Nanobody design against a bacterial polymerase beta nucleotidyltransferase domain-containing protein

Target sequence (possibly one domain of the protein): MFLTKEKVQILNAVFARISKDDCIVFLFGSHATGETVRGSDVDIGILSRSAISAKDFVEIEEDVNNNTAGLKKIDLVDFSTVSKKIRQEALKEIKIWHEGKNCRGLLRNLKRA

Starting nanobody, numbered sequentially along the chain: QVQLVESGGGSVQAGGSLRLSCVASGDTDRVYTVGWFRQAPGKEREGVAALDLVSGRTYYADSVKGRFTVSLDNAKNTVYLQMNSLKPEDTALYYCAASEDDDEDFFDNTDDLYWGQGTQVTVSA

The two are predicted to dock like this:
């Protein structure tokens, strides 16, 4: 299957506010590891070269959760602002959905910091 | 890795129609742009139609705009090219192509595309 409607809706919501060249979007948590249970939240990480304003982040989160057809919640996380402990655990196994051309090495640098 | 297999080519008289199909398999959930190229004998390969799978935007060469339509049936993993009002100038080997990149330069940046083997379209006067 090509991109799902859910994935398309999430990516469109992000790209409406953040240049696709300047961000990475990835799946993490149980949906990335394949350890899903019924009703599990879908954990989506965003890592941007530039800081994401609180306004933009809230708008992305609203668009994602208002436009998805499923009952499961989409948990959006700005990985430029998470603690080292959360980041180290979450980044152990991820599925990259999008990596902007200006983001080479950005994720690797985050894992080190 | 993405594999692409074209079908639907053939011979048709000018003014006729054909629909090309391209069935995709493999890591298709990583494909962000799909489209069609063509190569006539003695000419360079040229972009014909493309579909950005995230935005839904379509792109067409000027020579086919208004006559050709690119589309997707995601349930069948199939990309289509509907070709109407065919002209002898449309005679070419048609290729399906796919990109894991969401770059706007699909027609110009062909180095990292996945390619099908091609299907022949012949339009007689």
């Amino acid at each position: 299957m090509f991109l799902t409607k859910e994935k398309v809706q999430i990516l469109n919501a992000v790209f409406a506010r953040i240049s696709k060249d300047d961000c990475i979007v990835f799946l993490f948590g149980s949906h990335a590891t394949g350890e899903t249970v019924r009703g599990s939240d879908v954990d989506i990480g965003i890592l941007s070269r530039s800081a994401i304003s609180a306004k933009d982040f809230v708008e992305i989160e609203e668009d994602v959760n208002n436009n998805t057809a499923g009952l499961k919640k989409i948990d959006l996380v700005d990985f430029s602002t998470v603690s080292k402990k959360i980041r180290q655990e979450a980044l152990k196994e991820i599925k990259i959905w999008h990596e902007g051309k200006n983001c080479r090495g950005l994720l690797r640098n985050l894992k080190r910091a | 890795q993405v594999q692409l297999v074209e079908s639907g080519g053939g011979s048709v008289q000018a003014g006729g129609s054909l629909r090309l199909s391209c069935v995709a398999s493999g890591d298709t959930d990583r494909v962000y742009t799909v489209g069609w190229f063509r190569q006539a004998p003695g000419k360079e390969r040229e972009g014909v139609a493309a579909l950005d799978l995230v935005s839904g935007r379509t792109y067409y060469a000027d020579s086919v705009k208004g006559r050709f339509t690119v589309s997707l049936d995601n349930a069948k993993n199939t990309v289509y090219l509907q070709m109407n009002s065919l002209k002898p100038e449309d005679t070419a080997l048609y290729y399906c192509a796919a990109s894991e990149d969401d770059d706007e330069d699909f027609f110009d940046n062909t180095d990292d595309l996945y390619w099908g083997q091609g299907t022949q379209v012949t339009v007689s006067a």

All structures and binding effects described here were computed, and none were measured.

Trial 1. In terms of predicted binding, p.Tyr32Arg was a step backward from the baseline, the best design so far (here the starting nanobody). In CDR1, Tyr32 had packed against target Leu3 and Leu11 and hydrogen-bonded to the backbone of target Trp97. With arginine, the binder could not be placed confidently. A flexible, charged side chain was probably a poor substitute for a ring resting on leucines.

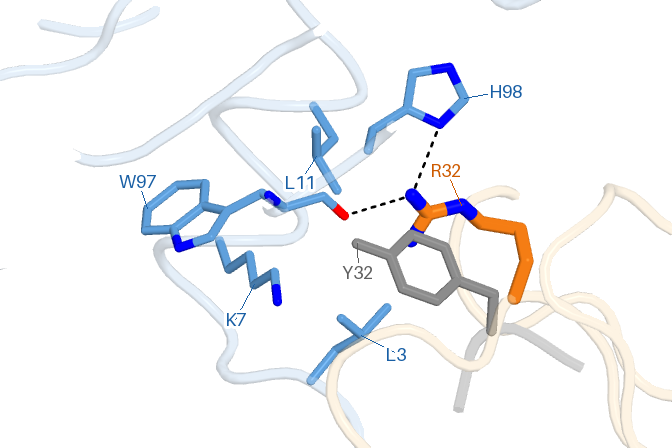
Close-up of p.Tyr32Arg near target Leu3, Lys7, Leu11 and Trp97, with the old side chain gray, the new one orange and target residues blue. Each close-up shows one of several predicted models, with close polar atoms joined by dashes; the text goes by what most predictions agree on, which may be fewer bonds.

Trial 2. In this model, p.Thr28Asp appeared to leave the binder worse at binding the target. Thr28 in CDR1 had hydrogen-bonded to the backbone of target Met1 and lain against target Phe2. The variant had no reliable pose, perhaps because a carboxylate is costly to shield from water beside these hydrophobic residues.

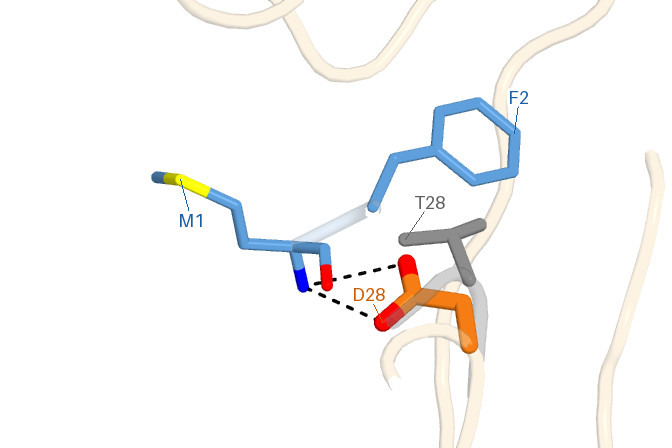
Close-up of p.Thr28Asp with target Met1 and Phe2.

Trial 3. There was reason to expect that p.Thr28Tyr made binding weaker. The pose was again uncertain. Tyrosine kept a hydroxyl, but on a large ring that may not have fitted where threonine met target Met1 and Phe2.

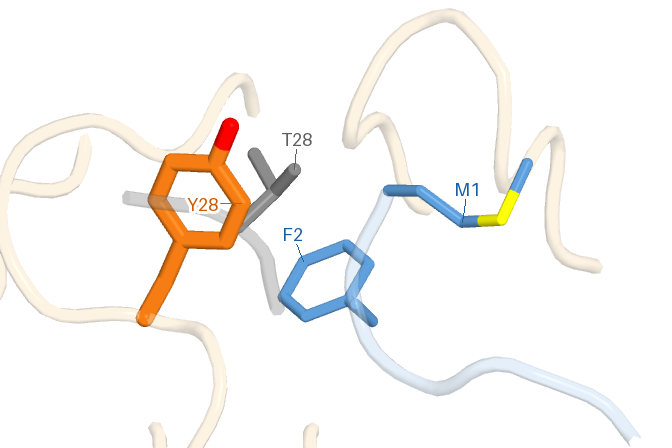
Close-up of p.Thr28Tyr with target Met1 and Phe2.

Trial 4. This binder carried p.Asp29Pro, p.Leu53Tyr and p.Asp102Glu, and was predicted to underperform the baseline. The backbone of Asp29 (CDR1) had hydrogen-bonded to target Met1 and Lys7, Leu53 (CDR2) had packed against target Phe2, and Asp102 (CDR3) had hydrogen-bonded to target Lys20 and His98. No dependable pose emerged. Proline removes a backbone hydrogen-bond donor and the other replacements add bulk, but their effects could not be separated.

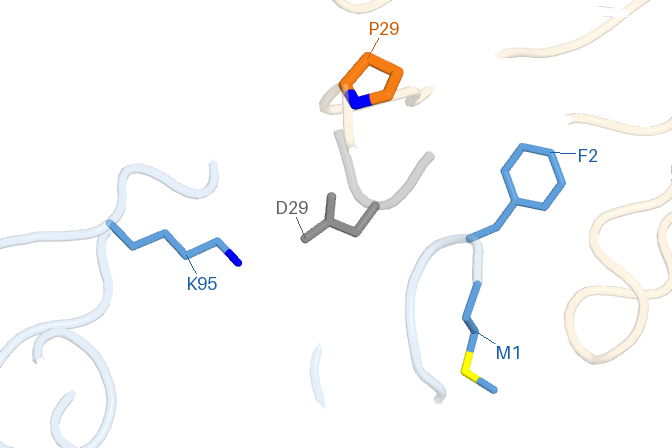
Close-up of p.Asp29Pro, laid onto the earlier design's pose, with target Met1, Phe2 and Lys95.

Trial 5. The binder was changed by p.Asp29Ile and p.Leu53Glu, and the predicted result was impaired binding. Its position on the target was unclear. Glutamate put a charge where leucine had touched target Phe2, while the branched isoleucine might have altered the stretch of backbone that bonded to target Met1 and Lys7. Either could have been responsible.

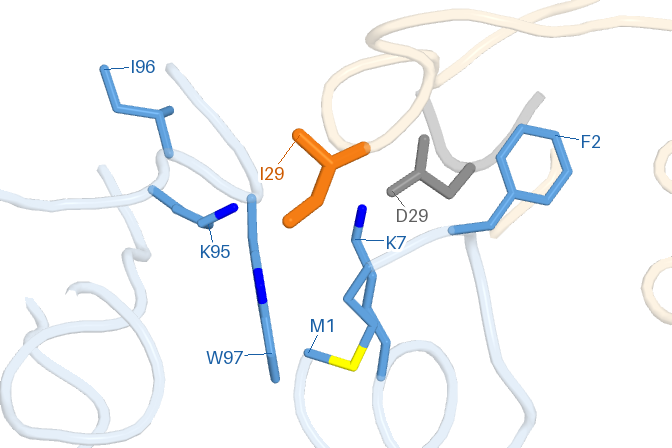
Close-up of p.Asp29Ile with target Met1, Phe2, Lys7 and Lys95.

Trial 6. For predicted binding, p.Asp52Tyr was an improvement over the baseline, and it was carried forward. Neither residue at this CDR2 position touched the target consistently, so the contacts did not explain the gain. An indirect effect on the loop bearing Leu53 and Val54 was one possibility.

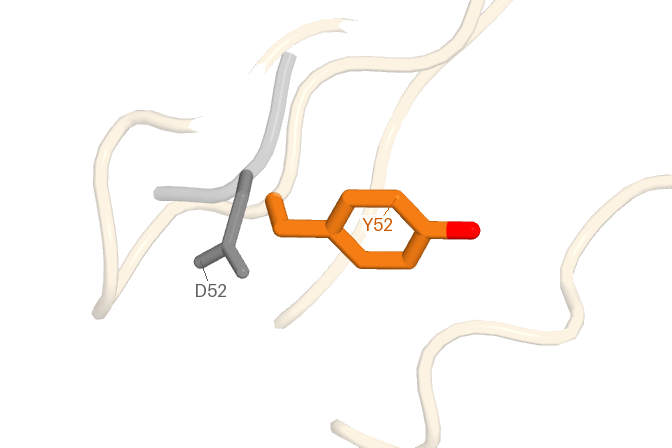
Close-up of p.Asp52Tyr, with no target residue near enough to be drawn.

Trial 7. In this model, p.Asp101Arg and p.Asp103Tyr together appeared to make the binder better at binding the target, and both entered the baseline. In CDR3, Asp103 had sat near the like charge of target Asp21. Tyr103 instead hydrogen-bonded to the backbone of target Glu99 and packed against target Gly100 and Lys101. Binder Asp102 and Glu104 came to rest against target Lys20, although Asp102 lost its backbone hydrogen bond to that lysine. Binder position 101 made no stable contact before or after. Exchanging repulsion for packing at 103 was a plausible explanation, but neither mutation was tested alone.

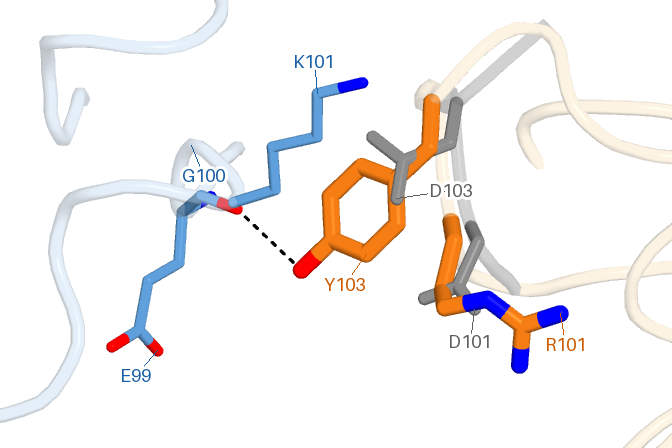
Close-up of p.Asp103Tyr and p.Asp101Arg with target Glu99, Gly100 and Lys101.

Trial 8. The exchange p.Arg57Lys was expected to make binding weaker. It preserved the positive charge at a CDR2 position where neither side chain kept in touch with the target, and the contacts offered no explanation.

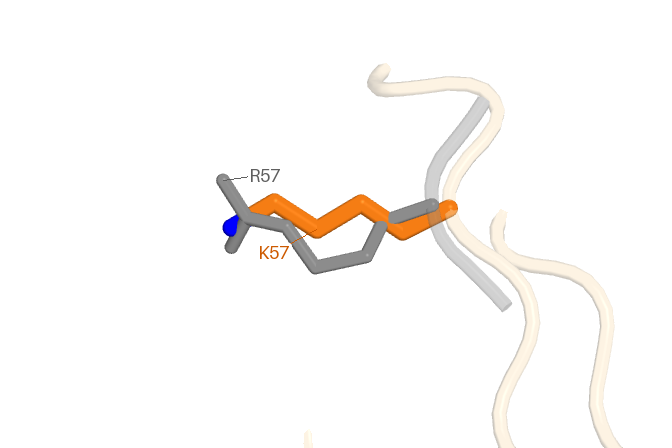
Close-up of p.Arg57Lys, with no target residue near enough to be drawn.

Trial 9. This binder carried p.Val31Pro and was predicted to fall far short of the baseline. Like valine, the proline in CDR1 packed against target Phe2. Elsewhere, Thr28 lost contact with Phe2, Asp29 lost its backbone hydrogen bond to target Lys7, and Glu104 stopped packing against target Lys20, while Asp102 regained its backbone bond to Lys20. Proline may have shifted the loop, though these changes did not clearly account for so large a drop.

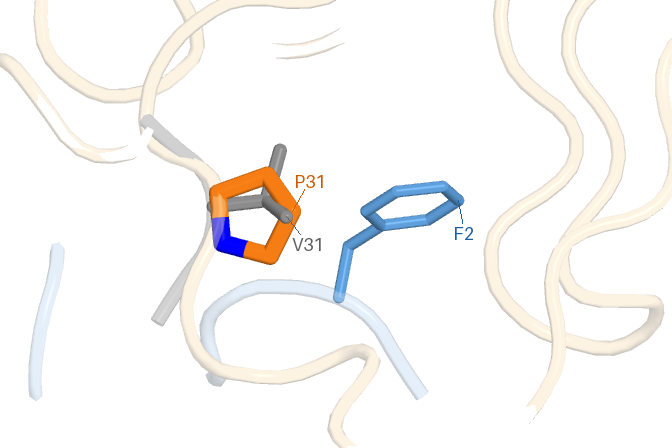
Close-up of p.Val31Pro with target Phe2.

Trial 10. The binder was changed by p.Val31Pro, p.Val54Pro and p.Tyr103Lys, and severe impairment of binding was predicted, with no trustworthy pose. Val54 in CDR2 had packed against Leu11 and Phe15 on a target helix, with its backbone hydrogen-bonded to target Asn12. Proline could have disturbed that fit, and lysine replaced a ring with a positive charge near target Lys101. Since p.Val31Pro alone had already fared badly on this baseline, the cost of the other two was unknown.

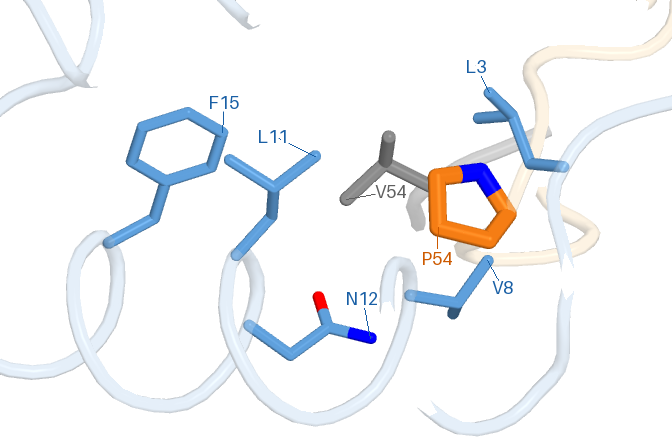
Close-up of p.Val54Pro, laid onto the earlier design's pose, with target Leu11, Asn12 and Phe15.

Trial 11. In terms of predicted binding, p.Asp102Asn was a large step backward from the baseline. Asp102 had packed against target Lys20 and formed a salt bridge with it, whereas asparagine only grazed target Phe15, Lys20 and His98. Glu104 also lost its packing on Lys20, and a new hydrogen bond from Tyr103 to the backbone of target Lys101 did not compensate. Aspartate and asparagine are nearly the same shape, so the negative charge was probably what mattered.

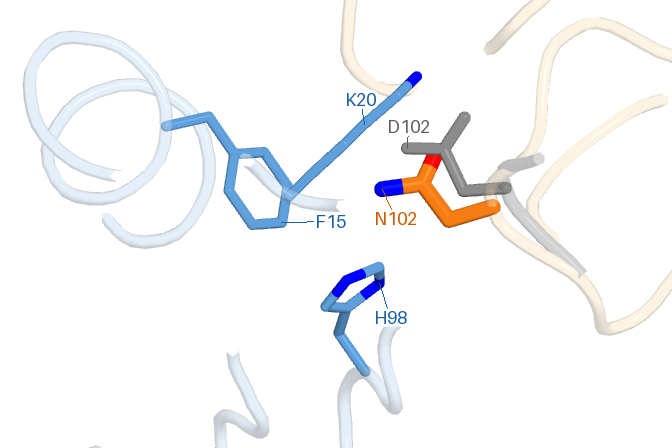
Close-up of p.Asp102Asn with target Phe15, Lys20 and His98.

Trial 12. In this model, p.Thr28Trp, p.Asp29Val and p.Tyr32Trp appeared to leave the binder much worse at binding the target. Thr28 and Asp29 had held the target's N-terminal end. Tyr32 had packed against target Leu3, Leu11 and Trp97, with hydrogen bonds to target Lys7 and the Trp97 backbone. The variant could not be positioned with confidence. The tryptophans may have crowded CDR1, and the tyrosine hydroxyl was gone, but no single cause was isolated.

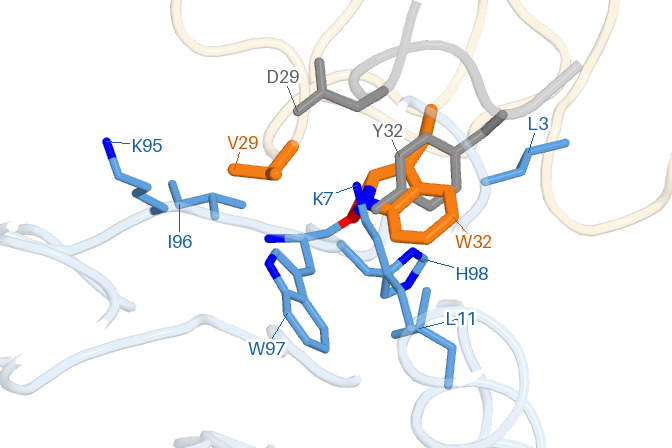
Close-up of p.Tyr32Trp and p.Asp29Val with target Leu3, Lys7, Leu11, Lys95 and Trp97.

Trial 13. There was reason to expect that p.Glu104Asp made binding stronger, and it joined the baseline. The shorter CDR3 side chain kept the salt bridge to target Lys20 but no longer packed against it. Asp102 recovered its backbone hydrogen bond to Lys20 and Val54 gained packing on target Asn12, while Asp29 lost its bond to target Lys7. A shorter acid may have let the loop settle more snugly around Lys20.

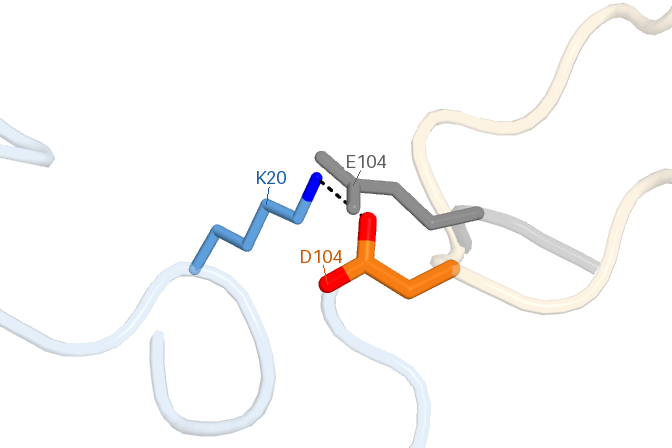
Close-up of p.Glu104Asp with target Lys20.

Trial 14. This binder carried p.Val31Pro, now on the Asp104 baseline, and roughly matched that baseline in predicted binding. The mutation was not kept. Proline again took over valine's contact with target Phe2, and only the packing of Thr28 on Phe2 was lost. The contrast with trial 9 suggested that the cost of proline depended on the rest of the binder.

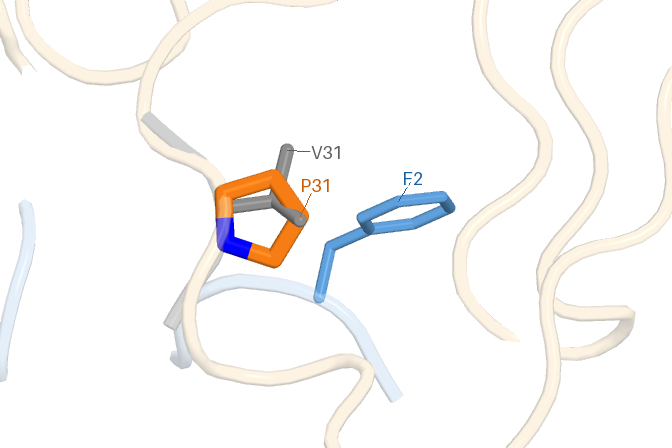
Close-up of p.Val31Pro with target Phe2.

Trial 15. The binder was changed by p.Asp29Lys, p.Val31Ala and p.Tyr103Arg, and binding was predicted to suffer greatly. No convincing pose was found. Lysine reversed the charge of a residue whose backbone had bonded to target Met1, alanine offered less surface to target Phe2, and arginine brought a positive charge to where tyrosine had lain against target Gly100 and Lys101. Any of these could have contributed.

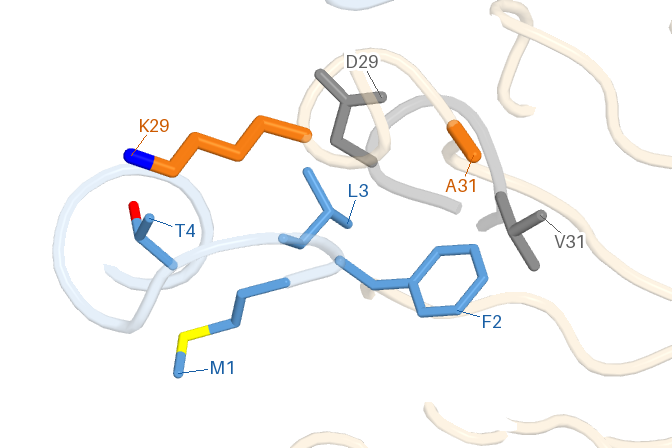
Close-up of p.Asp29Lys and p.Val31Ala with target Met1, Phe2, Leu3 and Thr4.

Trial 16. For predicted binding, the combination of p.Val31Pro, p.Thr33Val and p.Arg57Lys was an improvement over the baseline, and all three were carried forward. Pro31 packed against target Phe2, and Thr28 again lost that contact. Positions 33 (CDR1) and 57 had no lasting target contact before or after, so the contacts left the gain unexplained. Proline alone had been neutral on this baseline and Lys57 unfavorable on an earlier one. That made Val33 a candidate, but it was never tested alone and the mutations may have acted jointly.

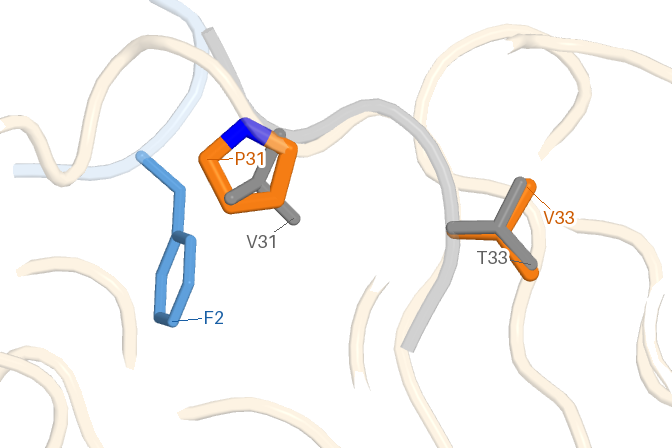
Close-up of p.Val31Pro and p.Thr33Val with target Phe2.

Trial 17. In this model, p.Thr28Val appeared to leave the binder no better or worse at binding the target, and threonine was retained. Valine packed against target Met1 in place of hydrogen-bonding to its backbone, and Pro31 lost contact with target Phe2. Together with the aspartate and tyrosine results, this suggested that a small, uncharged side chain mattered more here than the hydroxyl.

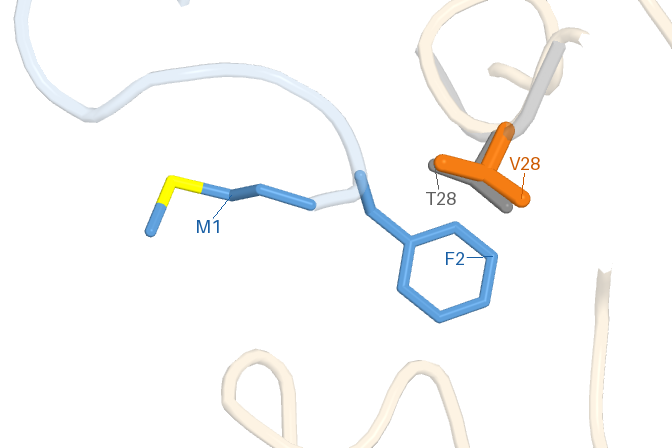
Close-up of p.Thr28Val with target Met1 and Phe2.

Trial 18. Together, p.Tyr32Asp, p.Tyr52Met and p.Asp104Ser were expected to make binding much weaker. The pose was unresolved. The mutations removed the ring that packed against target Leu3 and Leu11, a tyrosine that only brushed target Lys20, and an acid that formed a salt bridge with Lys20. Losing Tyr32 or Asp104 seemed likeliest to matter, though the effects could not be separated.

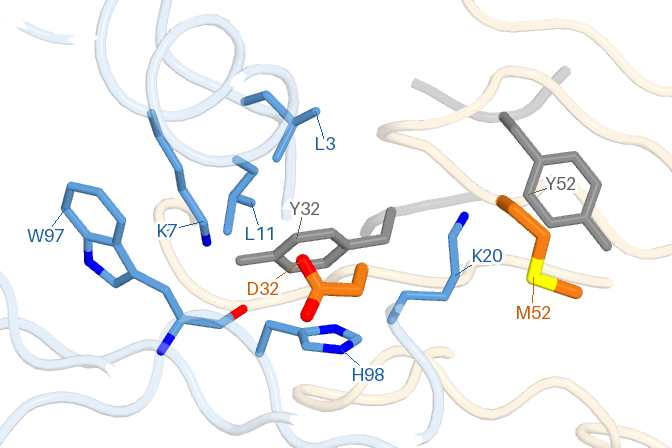
Close-up of p.Tyr32Asp and p.Tyr52Met with target Leu3, Lys7, Leu11, Lys20 and Trp97.

Trial 19. This binder carried p.Val54Tyr and was predicted to underperform the baseline by a wide margin. Tyrosine still packed against target Leu11 and Phe15, but a side-chain hydrogen bond to target Asn12 replaced valine's packing and backbone bond there. Tyr32 lost its contacts with target Leu3, Lys7 and Leu11. Asp29 gained a backbone bond to Lys7, plus packing and a salt bridge with target Lys95, without making up the loss. The larger ring probably pushed the binder away from its close fit on the helix.

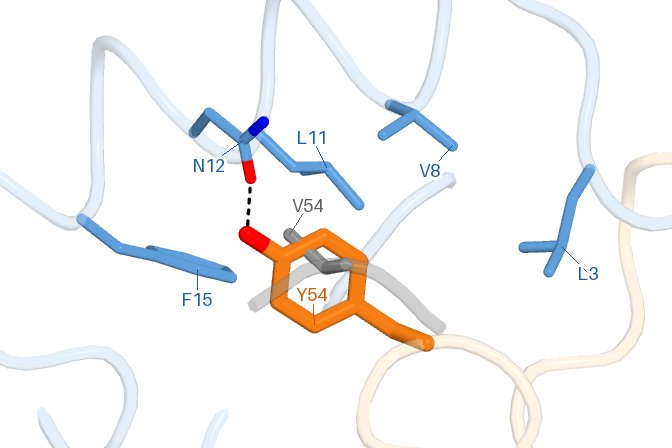
Close-up of p.Val54Tyr with target Leu11, Asn12 and Phe15.

The best design overall came from trial 16 and carried p.Val31Pro, p.Thr33Val, p.Asp52Tyr, p.Arg57Lys, p.Asp101Arg, p.Asp103Tyr and p.Glu104Asp. It was predicted to bind far better than the starting nanobody, with a confidently modelled interface.

Final sequence: QVQLVESGGGSVQAGGSLRLSCVASGDTDRPYVVGWFRQAPGKEREGVAALYLVSGKTYYADSVKGRFTVSLDNAKNTVYLQMNSLKPEDTALYYCAASERDYDDFFDNTDDLYWGQGTQVTVSA

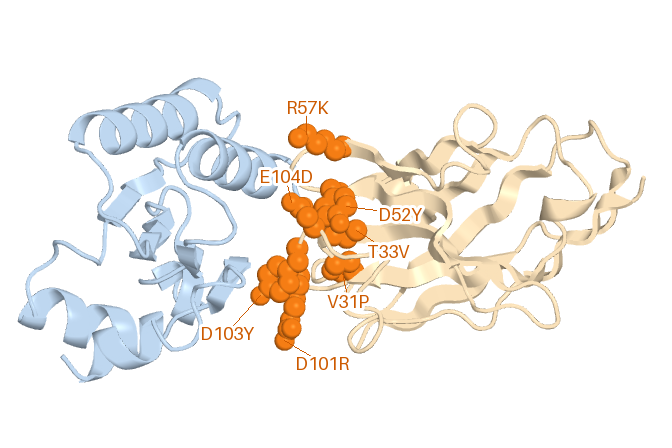
The whole final complex, with the target pale blue, the binder pale orange and side chains that differ from the start as orange spheres.

The predictions favored a binder that enclosed target Phe2 with hydrophobic side chains: Pro31 and Leu53 in the CDRs, and Ala24, Leu72 and Val79 in the framework. Framework Asn74 and Asn77 hydrogen-bonded to the target's N-terminal backbone, although no framework position was varied. Binder position 28, beside target Met1, suited a small neutral residue such as threonine or valine. Along the target helix, the predictions favored tyrosine at 32, which combined packing with hydrogen bonds, and a compact valine at 54. In CDR3 they favored aspartates at 102 and 104 facing target Lys20, with tyrosine at 103 against the target's Glu99 to Lys101 segment.

The changes to avoid, by these predictions, were charge or bulk at 28, replacement of Tyr32, a large ring at 54 and loss of the charge at 102. Replacing Asp29 or Leu53, or putting a basic residue at 103, also fared poorly, but only in combination with other mutations. Tyr52 helped despite scarcely reaching the target, and the value of Pro31 and Lys57 appeared to depend on the surrounding sequence.